Tuning a minibinder against Giardia nucleoporin autopeptidase

The target is nucleoporin autopeptidase from Giardia intestinalis.

Target sequence: MAPLTTSNIFARMDSECVYSPRAVPTGRPILDNRYRYNPSAELLRKLSLTELQRVNNFMVSNEYGMICWSGETDISGVDFTKDLVLEKGGCEVYPSGNAPPRGTKLNKHAIITLLRIEFFLPGPQESFLQTQVEQRTLEMGARFISFDNVTGKWSFAVDYFV

Starting binder sequence: KVFYLPFFLAPLSKLDEALKAAKEYIEEVLEKGYVVEVKTIFYKNKKGEPMVYIQVDQFSKNDR

This is the structural model for those sequences.
Amino acid sequence: MAPLTTSNIFARMDSECVYSPRAVPTGRPILDNRYRYNPSAELLRKLSLTELQRVNNFMVSNEYGMICWSGETDISGVDFTKDLVLEKGGCEVYPSGNAPPRGTKLNKHAIITLLRIEFFLPGPQESFLQTQVEQRTLEMGARFISFDNVTGKWSFAVDYFV
Amino acid sequence: KVFYLPFFLAPLSKLDEALKAAKEYIEEVLEKGYVVEVKTIFYKNKKGEPMVYIQVDQFSKNDR
């Protein structure tokens, strides 16, 4: 396992805790104008630091998809220019390996919906393709929700990203 | 973990085009530093038509 730059040894003590010498980032999130947010970026900029630790049903989206964290999510200290990638065909959260402990901040249960999962030649719906997408979803450690090969919409859930 | 799902599905008569599209995608993700694995399956659909399925699985940089 490559070293991940996760940073908060005091955030989670109820599982196989892995110490990280790096402190968890704090403060206001750095928003990226490539994304839309729920609550909107305008509203997020007005929230107090305490409110940023408890954002309800936080969502990040663009034309390629969305990621939704149900319930209360602590988005303090998150750098959306570096910690999240949502692009055509896929996504990654905490790509540099600097993830916080599982169950904290964005590294927790989330529903991902990716749009425009494009095929070279879109075809009629086939059971073969559905089987392959479901199998790949499981191999990535996620729970399959749906795949529509006409619209290219793929939804799945994860318990954590890193 | 990366969650990418690029598939290329085409009739076998269009194999050259599917391979070209897959190659172009592979080149893009290799340039970004990902490692890829490719799964190709040739099969006949329920109508008996020959098909090709190409799945390009990408993984975080091969700095592991």

All structures here, and all verdicts on whether a substitution strengthens, weakens or maintains binding, are computed rather than measured.

Could N45Y cost the binder some of its grip? Asn45, in the binder's second strand, only grazes target Glu126. Prediction: yes, the grip loosens greatly. The candidate has no reliable bound pose, so contacts cannot explain the loss, though the ring may be too bulky here. The starting design remains the baseline.

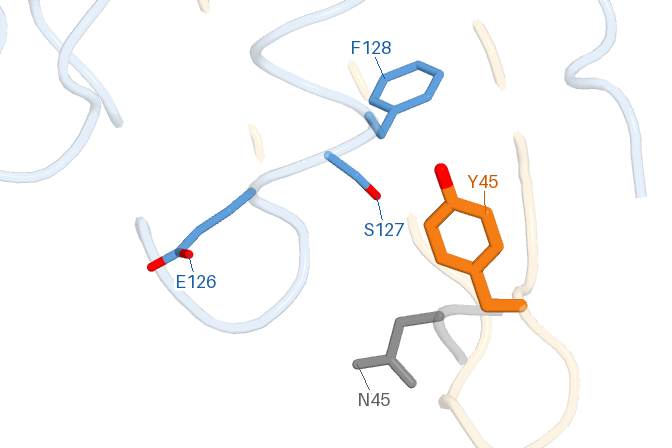
N45Y beside target Glu126, Ser127 and Phe128, with the old side chain gray, the new one orange and target residues blue. Only one of the repeated predictions is pictured each time, with dashes for its possible hydrogen bonds; the discussion ignores those that don't recur across predictions.

What is the expected outcome of F7K? Phe7, in the binder's first strand, rests against target Phe119. Prediction: binding is probably about the same, and the baseline stands. Lysine also lies against Phe119, perhaps using its long carbon chain in place of the ring.

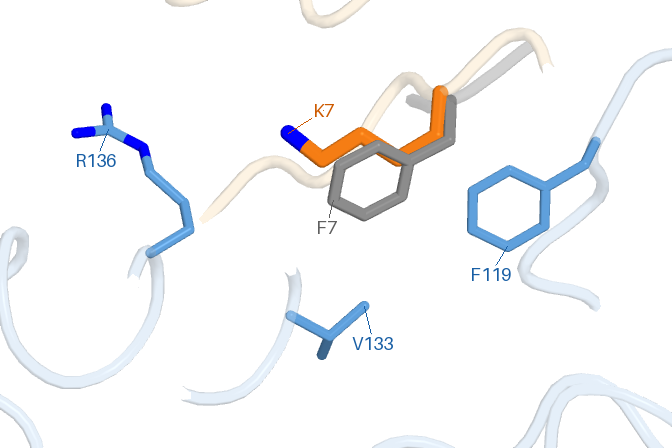
F7K with target Phe119, Val133 and Arg136.

If the baseline acquires R64L, which way would binding move? Arg64 ends the binder's tail and has no lasting contact with the target. Prediction: probably nowhere. Leucine finds no partner either, which likely explains why losing the charge matters little. Arg64 stays.

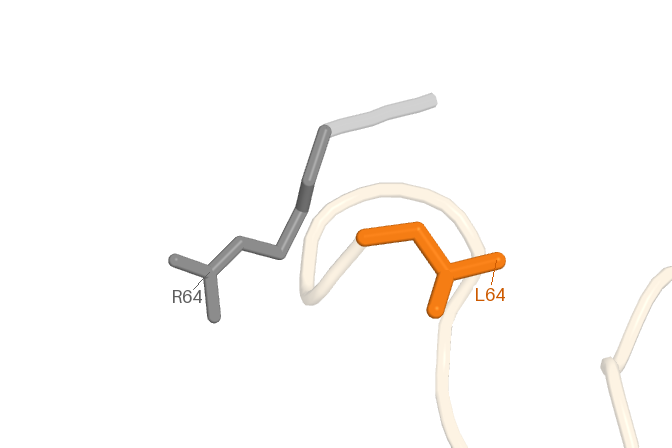
R64L, with the old binder laid onto the new pose and no target residue near enough to draw.

Is S60N an improvement or a regression? Ser60, also in the binder's tail, brushes target Glu92. Prediction: neither; it performs on par. The longer asparagine forms a hydrogen bond with Glu92, but this may merely replace bonds to water. The baseline is unchanged.

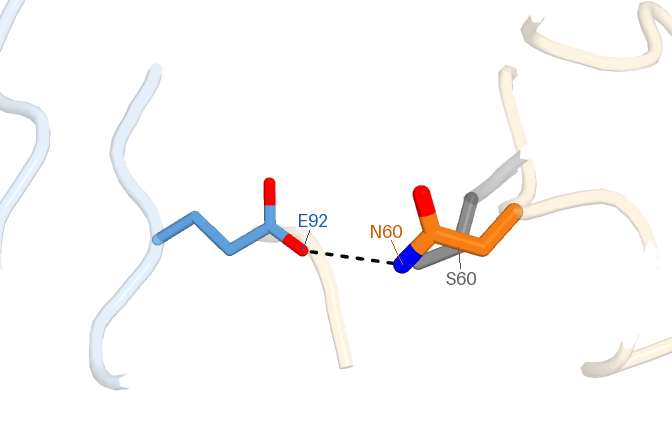
S60N beside target Glu92.

Could D57A weaken the binder's hold? Asp57, in its third strand, lies against target Arg136 and forms a salt bridge with it, while also sitting near the target's negatively charged Glu139. Prediction: yes, the hold weakens. Alanine hardly reaches Arg136, suggesting that the salt bridge is worth more than any relief from repulsion. Asp57 stays.

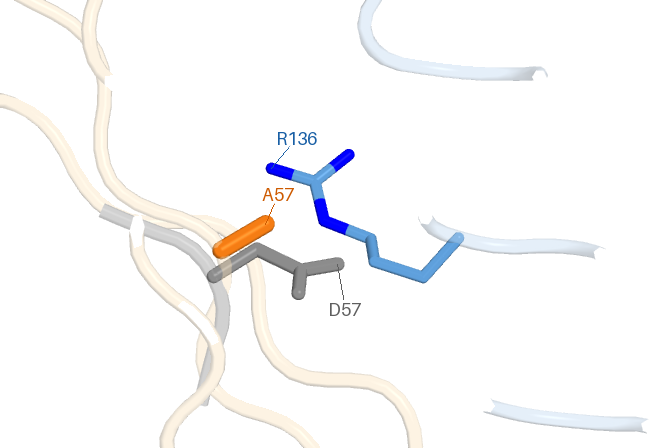
D57A beside target Arg136.

What should we expect from Q58R? Gln58, in the binder's third strand, has only a glancing contact with target Arg136. Prediction: probably improved binding. Arginine instead lightly touches target Glu87. A positive charge may suit that acidic neighbor, but so faint a contact does not fully explain the gain. Q58R joins the baseline.

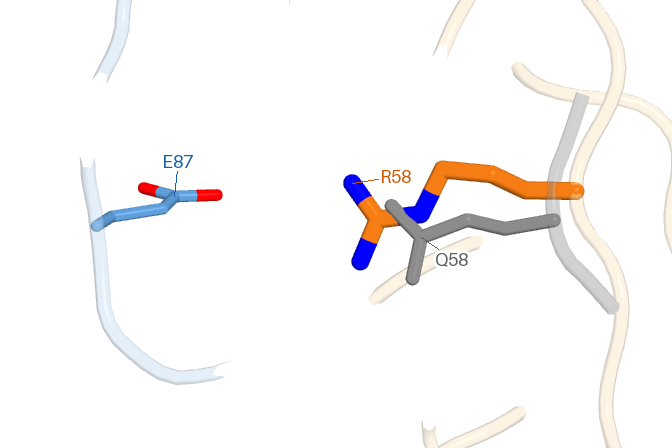
Q58R near target Glu87.

Where would binding go if this new baseline took on N45F? The binder's Asn45 still just reaches target Glu126. Prediction: sharply downward, most likely. Phenylalanine settles against target Gln125 and Phe128, but binder Lys39 loses its hydrogen bond to target Gln132, and binder Ala18 leaves target Phe120. Fitting a ring here seems to disturb other parts of the interface, and Asn45 is kept.

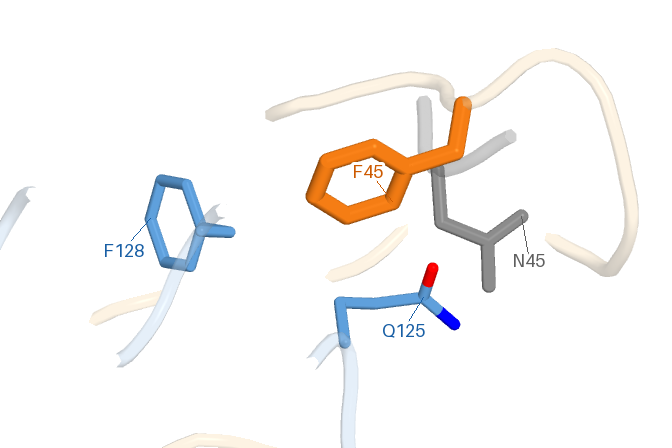
N45F with target Gln125 and Phe128, the old binder laid onto the new pose.

Is R58K a step forward or back? The binder's Arg58 makes only light contact with target Glu87. Prediction: a step back, so arginine stays. Lysine actually forms a salt bridge with Glu87, which leaves the result unexplained by the contacts. Positive charge alone apparently does not account for arginine's advantage.

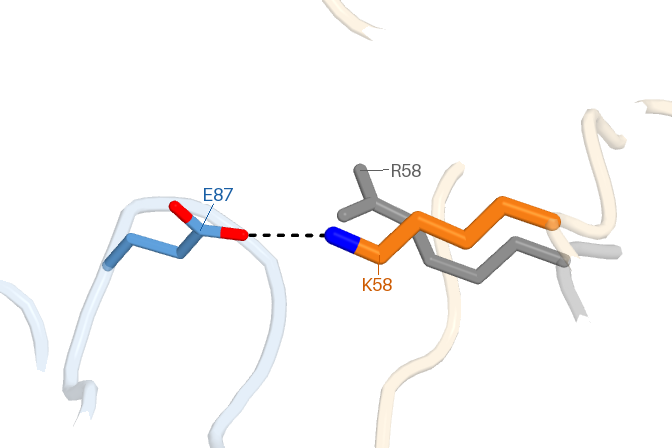
R58K beside target Glu87.

Might A18I loosen the grip? Ala18, in the binder's helix, sits against target Phe120. Prediction: no, the grip stays much as before, and so does the baseline. Though larger, isoleucine only skims Phe120. Binder Glu17 loses contact with that ring while binder Leu9 meets target Pro122, so gains and losses may cancel.

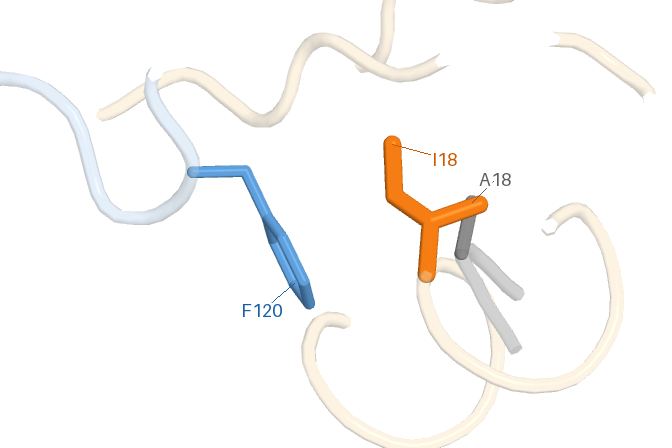
A18I beside target Phe120.

What is the likely effect of L5E? Leu5, in the binder's opening loop, nestles among target Ile117, Val133, Arg136 and Trp154, and shares a backbone hydrogen bond with target Gly89. Prediction: probably much weaker binding. Glutamate only brushes Gly89 and Arg136, and neighboring binder Tyr4 loses its hydrogen bond to target Glu87. Burying a charge in this largely hydrophobic pocket is probably costly. Leu5 stays.

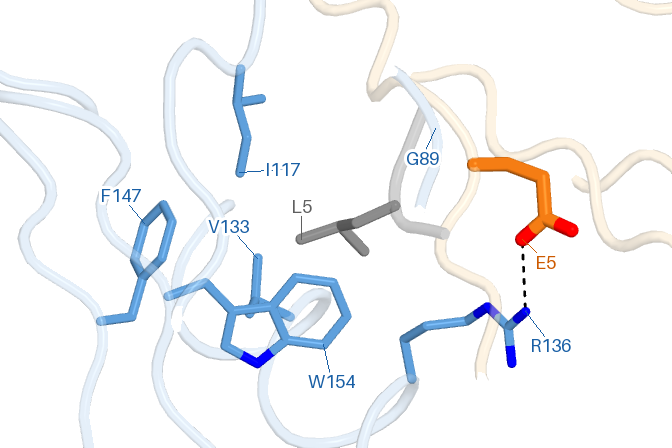
L5E with target Gly89, Ile117, Val133, Arg136, Phe147 and Trp154.

Which way would binding move with L5V? This puts a shorter hydrophobic side chain in place of the same pocket-filling binder leucine. Prediction: downward, most likely. Valine keeps the backbone bond to target Gly89 but gives up leucine's packing. The pocket appears to need reach as well as hydrophobicity, and the baseline keeps leucine.

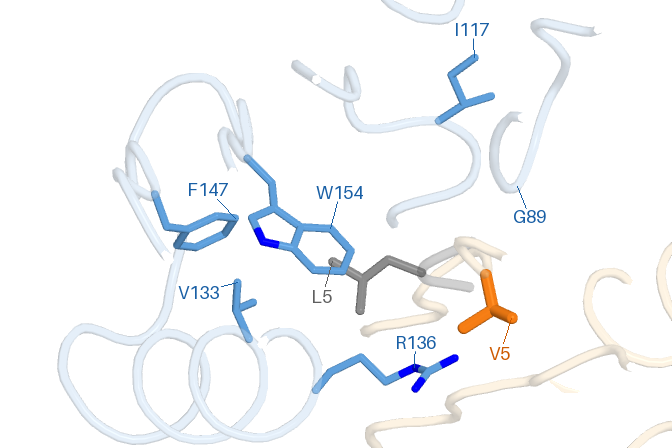
L5V with target Gly89, Ile117, Val133, Arg136, Phe147 and Trp154.

Does F7A improve on the baseline or fall behind it? In the current baseline's model, binder Phe7 lies against target Ile117, Leu129 and Phe147. Prediction: a large improvement. Ala7 and binder Leu5 both pick up contact with target Phe119, and the backbones of binder Tyr4 and Leu5 gain hydrogen bonds to target Arg136. Some contacts disappear, including the bond from binder Lys39 to target Gln132. A small side chain may let the opening loop seat better than either phenylalanine or lysine allows. F7A joins Q58R in the baseline.

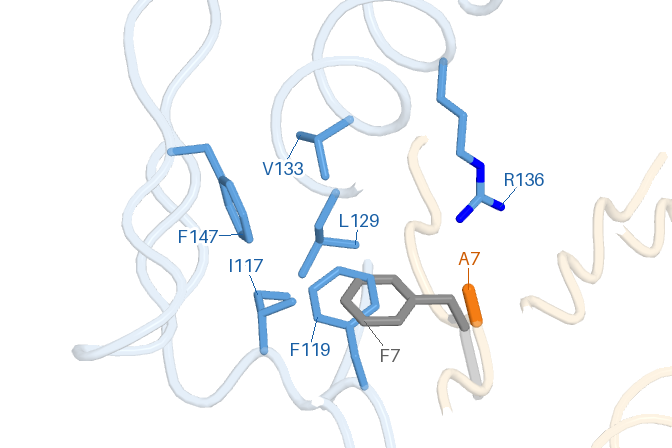
F7A with target Ile117, Phe119, Leu129, Val133, Arg136 and Phe147.

Could M51W cost the binder some grip? Met51, in its third strand, has no consistent partner on the target. Prediction: no, the grip is about the same. Tryptophan reaches target Pro122 and Gly123, but leaning on this stretch may offer little compared with filling a pocket. The substitution is not carried forward.

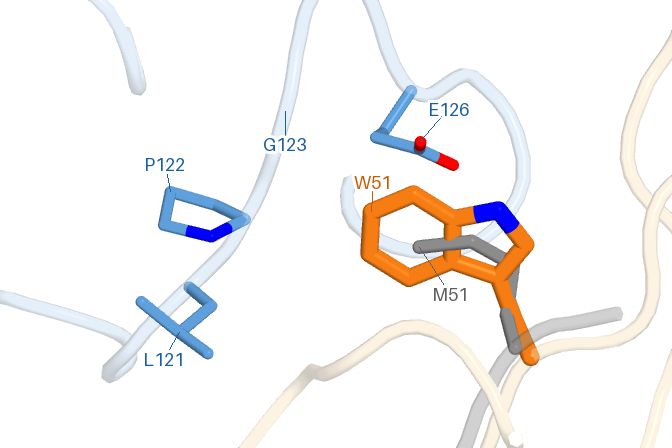
M51W with target Leu121, Pro122, Gly123 and Glu126.

What outcome is expected for Y4N? Tyr4, in the binder's opening loop, lies along target Glu87, Gly89, Gly90 and Cys91. It hydrogen bonds to Glu87 and, through its backbone, to target Arg136. Prediction: probably greatly diminished binding. Asparagine makes only faint contacts, and binder Leu5 and Pro6 lose their backbone bonds to Arg136. The tyrosine seems to position the surrounding loop, and it stays.

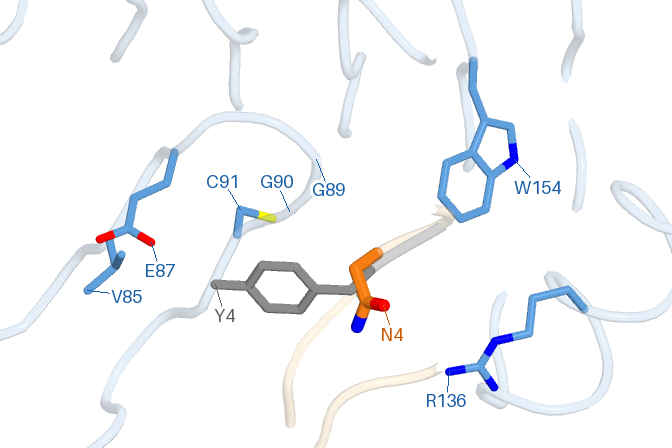
Y4N with target Val85, Glu87, Gly89, Gly90, Cys91, Arg136 and Trp154.

If the baseline gains Y34Q, where does binding head? Tyr34, in the loop after the binder's helix, hydrogen bonds to target Glu92. Prediction: downward, most likely. Glutamine also bonds to Glu92, but binder Leu9 loses a backbone bond to target Phe119. The rigid ring may help hold the binder's shape, though the local contacts do not show why. Tyr34 is retained.

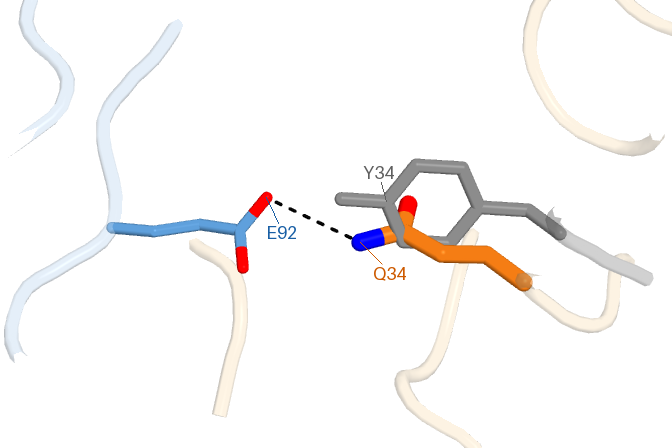
Y34Q beside target Glu92.

Is N45D a gain or a loss? It places a negative charge where binder Asn45 grazes target Glu126. Prediction: neither; it is on par, and the baseline stands. Aspartate makes no persistent target contact. Given the tyrosine and phenylalanine candidates, size seems to matter more here than charge.

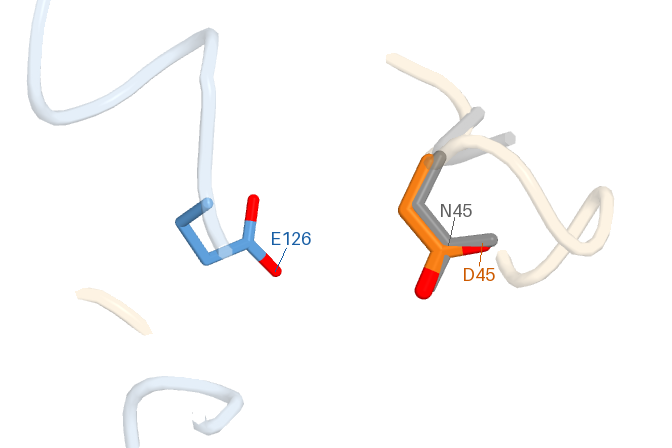
N45D near target Glu126.

The best design overall is F7A+Q58R. It has a confidently modelled interface and is predicted to bind far better than the start.

Final binder sequence: KVFYLPAFLAPLSKLDEALKAAKEYIEEVLEKGYVVEVKTIFYKNKKGEPMVYIQVDRFSKNDR

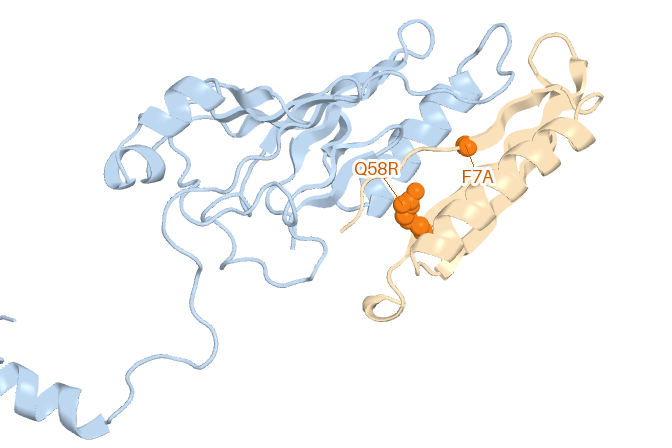
The whole final complex, with the target pale blue, the binder pale orange and the side chains changed by F7A+Q58R as orange spheres.

Against this target, the predictions favor a closely seated opening loop. The binder's first residues make backbone bonds to target Phe161, Cys91 and Gly89, and binder Phe3, never varied, sits among target Met140, Phe156, Val158 and Phe161. Within the binder, tyrosine is preferred at position 4, leucine's hydrophobic reach at position 5, and a small alanine at position 7. Farther along, binder Leu9 pairs its backbone with target Phe119 and Leu121, the helix covers target Phe120, and binder Ile41, Tyr43 and Tyr53 meet target Phe128.

Among the polar contacts, the predictions favor binder Asp57 opposite target Arg136, binder Tyr34 opposite target Glu92, and arginine over glutamine or lysine at binder position 58. They argue against glutamate or a shorter side chain at position 5, a small polar replacement at position 4, and aromatic rings at position 45. An added contact, as at binder positions 51 and 60, is not in itself enough to improve predicted binding.